An acidic surface with a small hydrophobic patch poses a double problem for a binder, which must cover the greasy side chains without leaving the nearby charges cut off from both water and partners. The site considered here, on a GNAT family acetyltransferase from the Terrabacteria group, is such a surface, and the binder is a nanobody.

Target sequence: MSELVVIREMQEKDILALDTQFVQQGWPSRQEILMNYLEEQLVKQRTVFVAEKKATLLGYVTLLPLAKEGPFKNLYPEIADFNVFLPFQKQGVGRLLLNRAENVAKSYADTVSLGVGLHPGYGAAQRLYIKQGYVPDGSGVWFQNKQLKPNERCVNDDELVLYLSKKL

Starting nanobody: QVKLEESGGGLVQAGGSLRLSCAASGRTDSINLMGWFRQTPGKERELVAAIIISRNRIHYADSVKGRFTISRDNAKSTVYLQMNSLKPEDTAVYYCAAHLADESGKYWGPGTQVTVSS

The predicted pose of the binder on its target:
Amino acid sequence: MSELVVIREMQEKDILALDTQFVQQGWPSRQEILMNYLEEQLVKQRTVFVAEKKATLLGYVTLLPLAKEGPFKNLYPEIADFNVFLPFQKQGVGRLLLNRAENVAKSYADTVSLGVGLHPGYGAAQRLYIKQGYVPDGSGVWFQNKQLKPNERCVNDDELVLYLSKKL
Amino acid sequence: QVKLEESGGGLVQAGGSLRLSCAASGRTDSINLMGWFRQTPGKERELVAAIIISRNRIHYADSVKGRFTISRDNAKSTVYLQMNSLKPEDTAVYYCAAHLADESGKYWGPGTQVTVSS
Repeated sequence: MSELVVIREMQEKDILALDTQFVQQGWPSRQEILMNYLEEQLVKQRTVFVAEKKATLLGYVTLLPLAKEGPFKNLYPEIADFNVFLPFQKQGVGRLLLNRAENVAKSYADTVSLGVGLHPGYGAAQRLYIKQGYVPDGSGVWFQNKQLKPNERCVNDDELVLYLSKKL
Repeated sequence: QVKLEESGGGLVQAGGSLRLSCAASGRTDSINLMGWFRQTPGKERELVAAIIISRNRIHYADSVKGRFTISRDNAKSTVYLQMNSLKPEDTAVYYCAAHLADESGKYWGPGTQVTVSS
């Protein structure tokens, strides 16, 4: 048996296993979302990378060939929906997933982008992205896919986003 | 294993029409996707049109919506691409693709050249 973490593309059989990890942690089922991702992967509109160790799925991340929203819309590929399951956090899995997505993006682009939330649940992701060389784009925060103006009201939920990029 | 064979490519003037066919043989009962991708020199293969069979979902590239129609003959494991209002920008090698639900990659046909002259 391999003791190494393997990063590979998601297969249909992975969807039940990934969804089980979400439900076991008390998180909402993502089965429909993961099926949509598989469909997009089949038509080359998204790639999904999974992290696997001893047939256990540790996490996943997706890569869009071009960002669909935010300041990098239609400019750069985007890393999105980055998840490492709770039992496997702080073991370098996130870095491995990011490195793979970056390496794939490098084959066709000079820059890769991402968005990160601002509430405390995103703190670890923010730190990881900065350590990996991501830099804010300077447009400030975005809310519900629109740039937020000074003094404009918002909700500090998952739709309040800071966008970053990294030269590959 | 799945084997794919395209037909129907060729030379056509701008504004004209072509119909591509792709027949699959082998493990056709396991096919979850059939469709077309195209490639010009120096670029990656890009989506043209595809059918996700298990979900009865059709995808088109934005550049071909309204001009191209993909259809499927379930009984023959064959897909068709009706290409209308062709433009010089549609010039490419068109590849039939199929994906099996239990595999990670795609099977590809040998490709058929479509050339649209101005």

Residues are numbered sequentially along each chain, not by an antibody scheme. One target helix carries the acidic E32 and E39 along with the hydrophobic M35, L42 and V43, and the mostly polar stretch from E9 to K13 lies nearby. At the start, the nanobody's L33, H99 and K106 gather around target L42, while its R55 and R57 pair with the helix's acids. All structures here are computed, and every change in binding is a prediction rather than a measurement. Each mutant is made from, and compared with, the current lead, meaning the highest-ranked design so far.

## L33F+A101F

L33F+A101F ranks higher than the starting design and becomes the current lead. In CDR1, F33 rests against target L42, as the leucine does. In CDR3, A101 only grazes target E12, whereas F101 lies against E12 and K13 and forms backbone-to-backbone hydrogen bonds with them. The nanobody's N32, D102 and S104 also gain contacts along that stretch. The broader interface may explain the gain, but neither replacement can be credited alone.

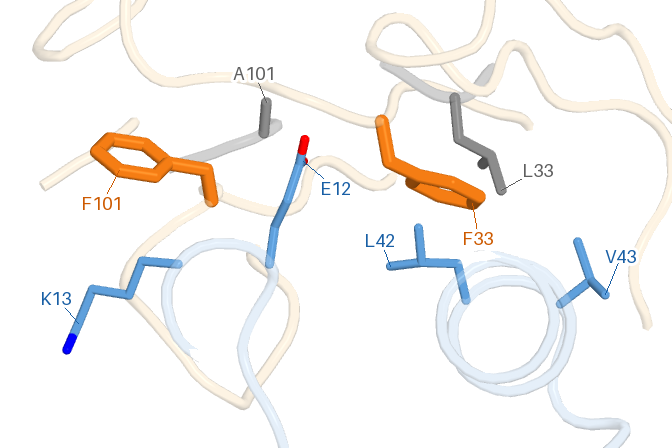
L33F+A101F beside target E12, K13, L42 and V43, with old side chains in gray, new ones in orange and target residues in blue. Dashes in these pictures mark polar contacts in a single prediction; a bond that most other predictions lack is treated as absent in the text.

## R57N

With R57N in CDR2, the mutant ranks far lower. The lead's R57 lies against target E39 and forms a salt bridge with it. The mutant cannot be placed reliably on the target, plausibly because the short, neutral asparagine has neither arginine's reach nor its charge.

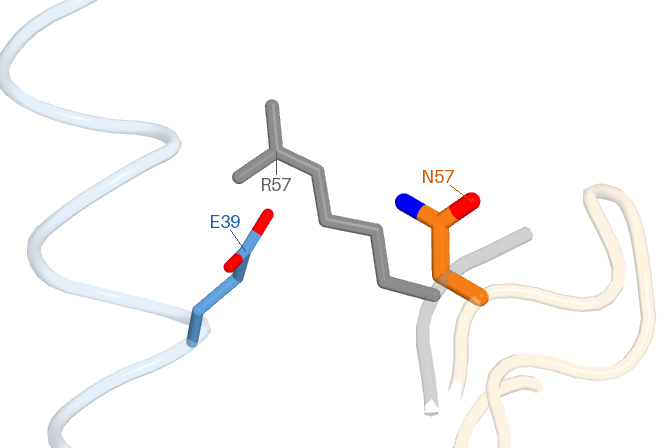
R57N near target E39, with the mutant laid onto the earlier design's pose.

## F101R

F101R ranks lower than the current lead. Arginine makes a salt bridge to target E12 but gives up phenylalanine's packing and backbone hydrogen bonds with E12 and K13. The nanobody's S104 also loses its hydrogen bond to target E9, while its H59 gains one to target E39. Matching a charge seems a poor trade for the close backbone fit.

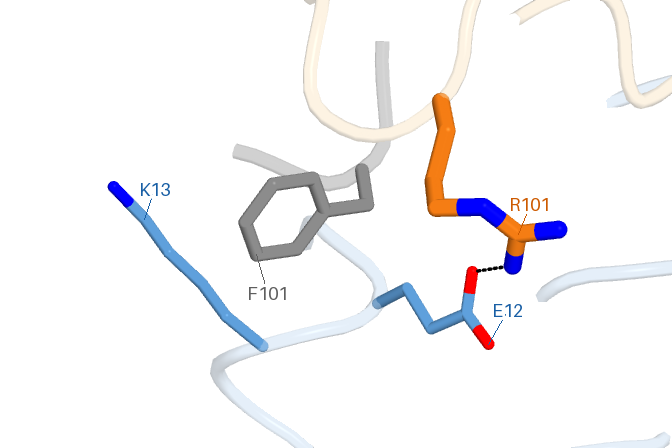
F101R beside target E12 and K13.

## F33V

Making the replacement F33V sends the design far lower in the ranking. The lead's ring leans on target L42, while the mutant has no trustworthy pose. Valine is also hydrophobic, but it is probably too short to fill the same space.

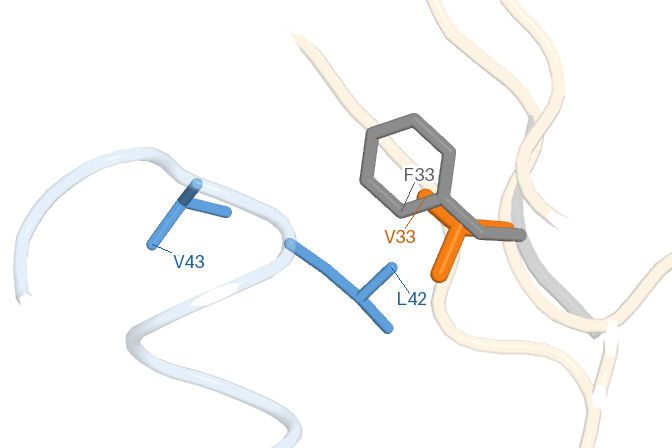
F33V near target L42 and V43, overlaid on the earlier design's pose.

## R55N+F101I

The double mutant R55N+F101I ranks far lower. In the lead, CDR2's R55 forms salt bridges to target E32 and E39, lies along M35 and hydrogen-bonds to N36, while the nanobody's F101 holds target E12 and K13. No dependable pose emerges for the mutant. Losing the charge, the ring or both could be responsible.

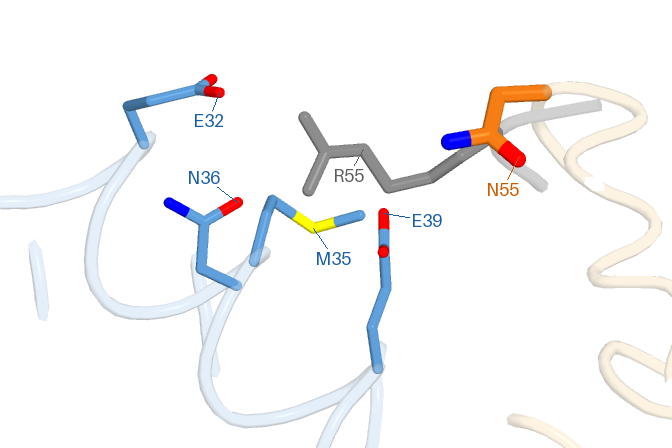
R55N near target E32, M35, N36 and E39, overlaid on the earlier design's pose.

## N32E

N32E, in CDR1, ranks far lower than the current lead. The nanobody's N32 hydrogen-bonds to target E12, and glutamate would bring a second negative charge to that spot. Repulsion is a reasonable inference, although the mutant's placement is too uncertain to show it.

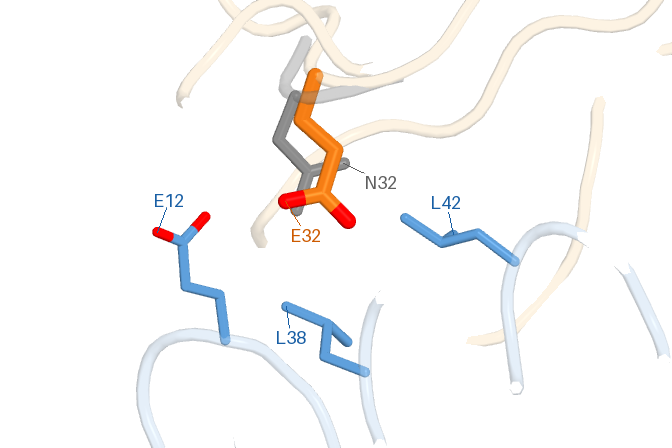
N32E with target E12, L38 and L42.

## D102P

In CDR3, D102P yields a mutant that ranks far lower. The lead's D102 makes a backbone hydrogen bond to target Q11 and sits against K13. Proline lacks both the charge and a backbone NH, and it restricts the loop's shape. Any of these could matter, and there is no reliable pose to distinguish them.

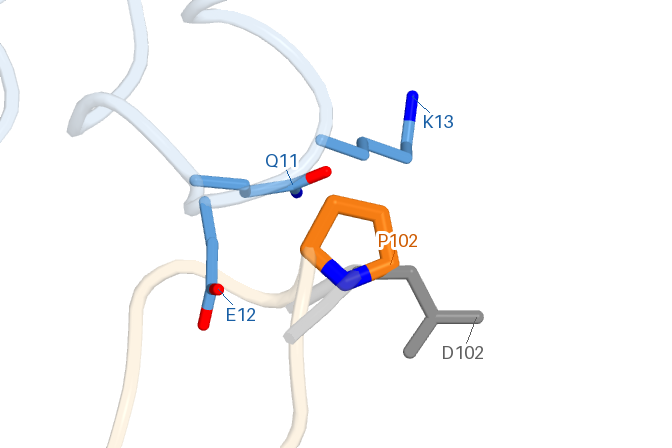
D102P near target Q11, E12 and K13, overlaid on the earlier design's pose.

## N32R+D102E

The N32R+D102E mutant ranks far lower. The original residues meet target Q11, E12 and K13, but the mutant's contacts cannot be assigned with confidence. Arginine would seem to suit target E12, and glutamate keeps an acid near K13. Both side chains are longer, however, so one or both may no longer fit.

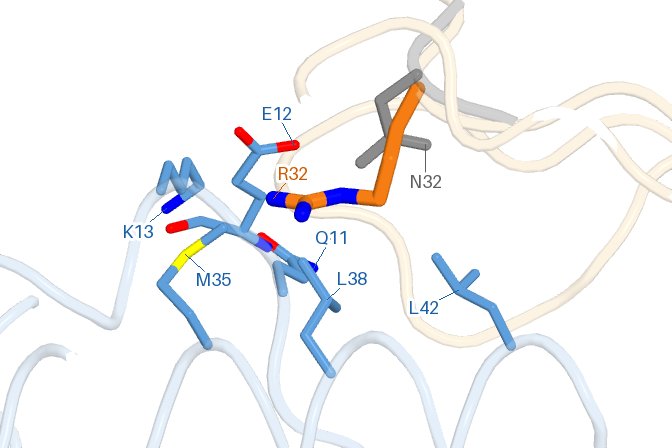
N32R with target Q11, E12, K13, M35, L38 and L42.

## I52F

I52F, in CDR2, ranks higher and is carried forward. Isoleucine touches target E39 and L42, and phenylalanine keeps those contacts while extending to V43. The larger side chain probably helps by covering more of the helix's hydrophobic face.

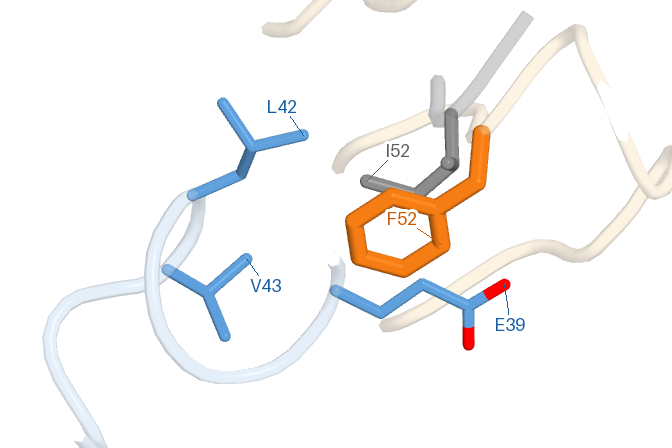
I52F beside target E39, L42 and V43.

## N32S

The N32S mutant ranks lower. Serine hydrogen-bonds to target E12 just as asparagine does, so the contacts do not explain the drop. Keeping the same partner does not guarantee an equally favorable interaction.

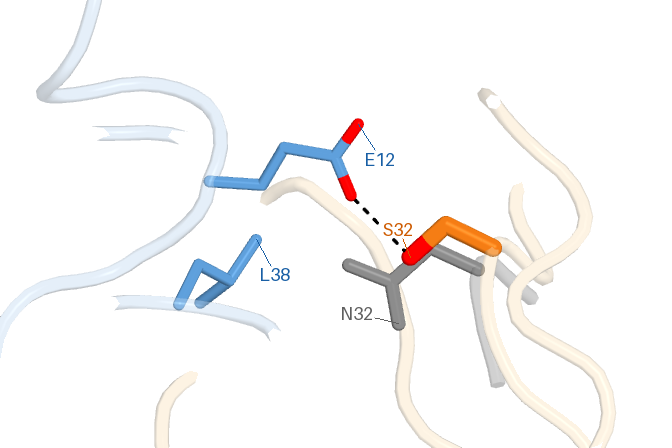
N32S with target E12 and L38.

## H99V

With H99V in CDR3, the design ranks higher and becomes the current lead. Both side chains sit against target L42, and a compact, nonpolar valine may suit that leucine better than a polar histidine does. Other contacts change too. The nanobody's N32 settles against target E12, its S104 trades hydrogen bonds to target E9 and Q11 for packing against E9, and its R55 loses packing against target E39.

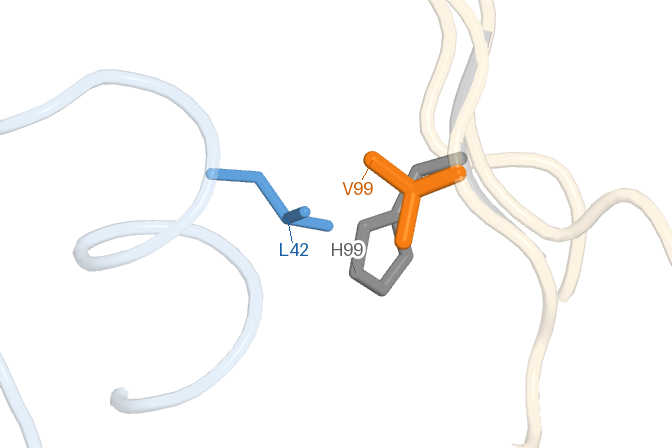
H99V beside target L42.

## D102N

D102N ranks far lower than the current lead. Aspartate contacts target Q11 and K13, whereas the asparagine mutant has no convincing pose. Because the two side chains are almost the same size, the result suggests that the negative charge matters, perhaps through attraction to target K13.

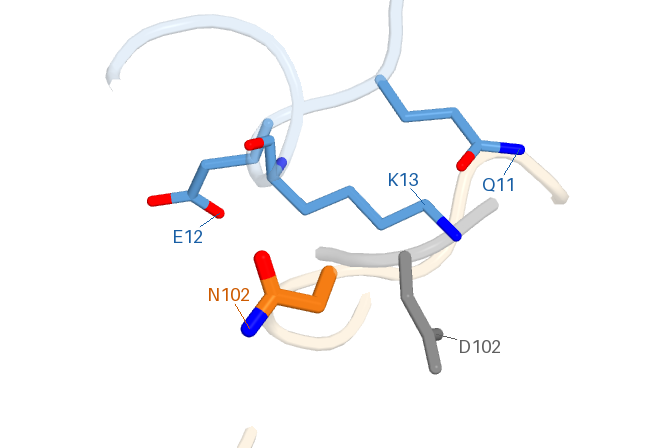
D102N with target Q11, E12 and K13.

## G105D+K106H

The CDR3 pair G105D+K106H ranks higher, and both replacements join the current lead. Position 105 has no lasting contact with the target before or after. H106 keeps lysine's hydrogen bond to the backbone of target L42 and adds packing against L42 and K44, while the nanobody's F33 now reaches target V43. The contacts point toward histidine, but an indirect effect of D105 on the loop remains possible.

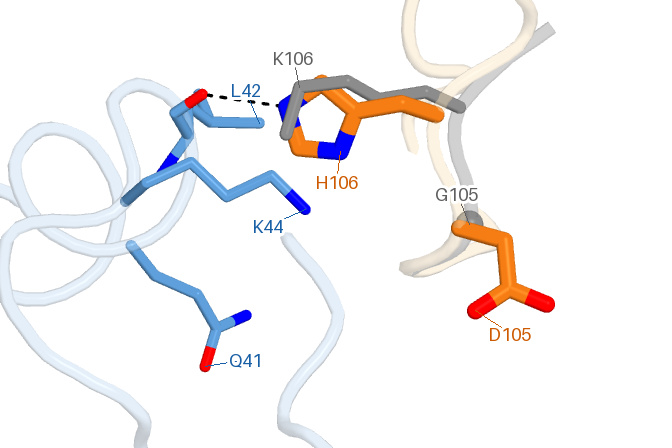
G105D+K106H with target Q41, L42 and K44.

## F52L+D102T

The combination F52L+D102T ranks far lower. The nanobody's L52 retains contact with target E39 but loses L42 and V43, and its T102 keeps the backbone hydrogen bond to target Q11 but leaves K13. The nanobody's R55 also loses its bonds to target N36 and E39, and its F101 the backbone bond to target K13. New packing by its F37 and H59 apparently cannot compensate, and either replacement may drive the loss.

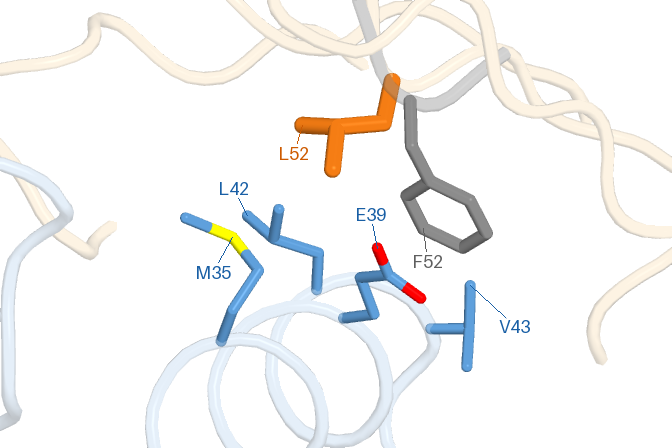
F52L with target M35, E39, L42 and V43.

## F33R+S104H

F33R+S104H ranks far lower than the current lead. The lead's F33 covers target L42 and V43, and its S104, in CDR3, rests against target E9. Arginine would bring a charge onto the hydrophobic patch, and histidine may be too bulky for serine's place. The mutant's position on the target is uncertain, and the two effects cannot be separated.

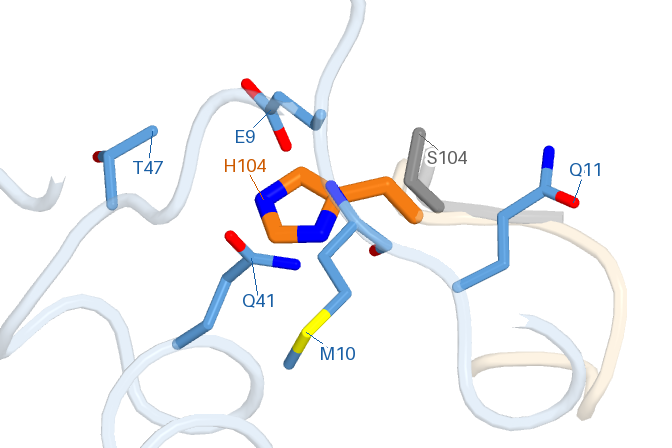
S104H near target E9, M10, Q11, Q41 and T47, overlaid on the earlier design's pose.

## F52I

F52I restores the starting residue and ranks lower. Isoleucine still meets target E39 and L42 but falls short of V43. The nanobody's F37 and H59 pick up contact with that valine, yet the result suggests that covering it from position 52 is more favorable.

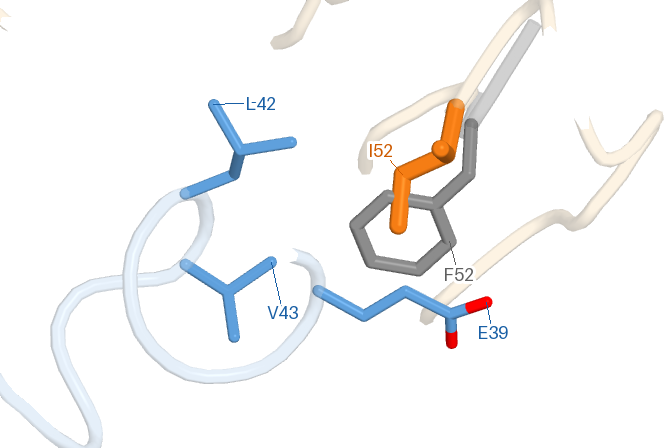
F52I beside target E39, L42 and V43.

## E103T

With E103T in CDR3, the mutant ranks lower. Glutamate and threonine each only brush target Q11, and the nanobody's R55 gains packing against target E39, so the contacts offer no explanation for the drop.

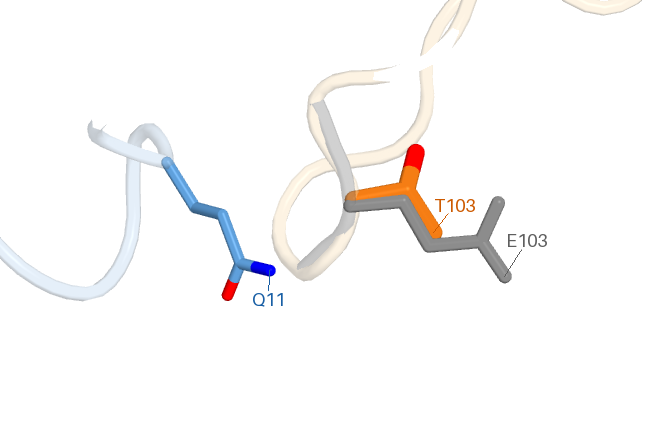
E103T beside target Q11.

## F33Y

F33Y ranks far lower, although it adds only a hydroxyl. Phenylalanine lies against target L42 and V43, whereas tyrosine keeps only V43, and the nanobody shifts on the target. Its N32 and S54 lose their hydrogen bonds to target E12, and its V99 leaves target L42, while its L47, R55 and R57 gain contacts. There is probably no room for a polar tip where the ring meets the hydrophobic patch.

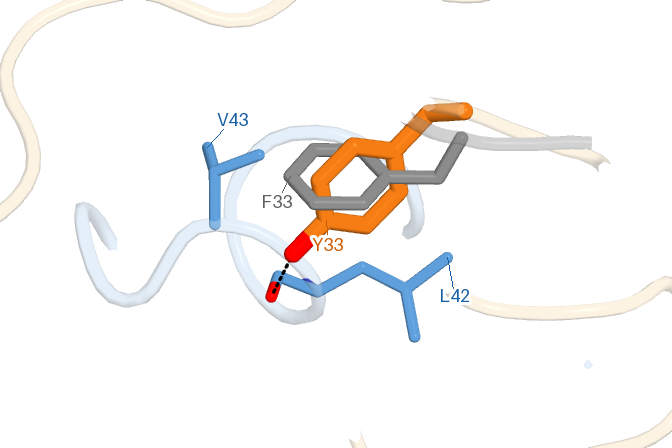
F33Y beside target L42 and V43, with the earlier nanobody laid onto the new pose.

## The final design

The best design carries L33F+I52F+H99V+A101F+G105D+K106H. It ranks far higher than the starting nanobody, and its interface is predicted with confidence.

Final nanobody: QVKLEESGGGLVQAGGSLRLSCAASGRTDSINFMGWFRQTPGKERELVAAIFISRNRIHYADSVKGRFTISRDNAKSTVYLQMNSLKPEDTAVYYCAAVLFDESDHYWGPGTQVTVSS

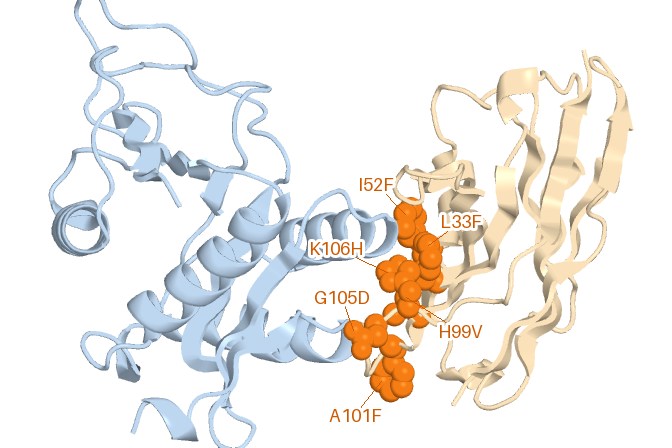
The whole final complex, with the target in pale blue, the nanobody in pale orange and the side chains that differ from the start as orange spheres.

The predictions favor a close-fitting hydrophobic cover for target L42 and V43, made of phenylalanines at nanobody positions 33 and 52 and a small nonpolar valine at 99, with H106 hydrogen-bonding to the target's backbone at the edge. Beside that cover, they favor long, positive side chains facing target E39: arginine at nanobody position 57 and probably at 55 too. Along target Q11 to K13, the preferred nanobody residues are a neutral asparagine at 32, a phenylalanine at 101 whose backbone pairs with the target's, and a short, negative aspartate at 102.

The predictions argue against shrinking nanobody position 33 or giving it a polar group, trading the ring at 52 for a smaller side chain, removing the charge at 57, 102 or 103, and placing an acid at 32 beside target E12. Even on this acidic surface, they do not favor a new salt bridge that comes at the cost of close packing and backbone hydrogen bonds.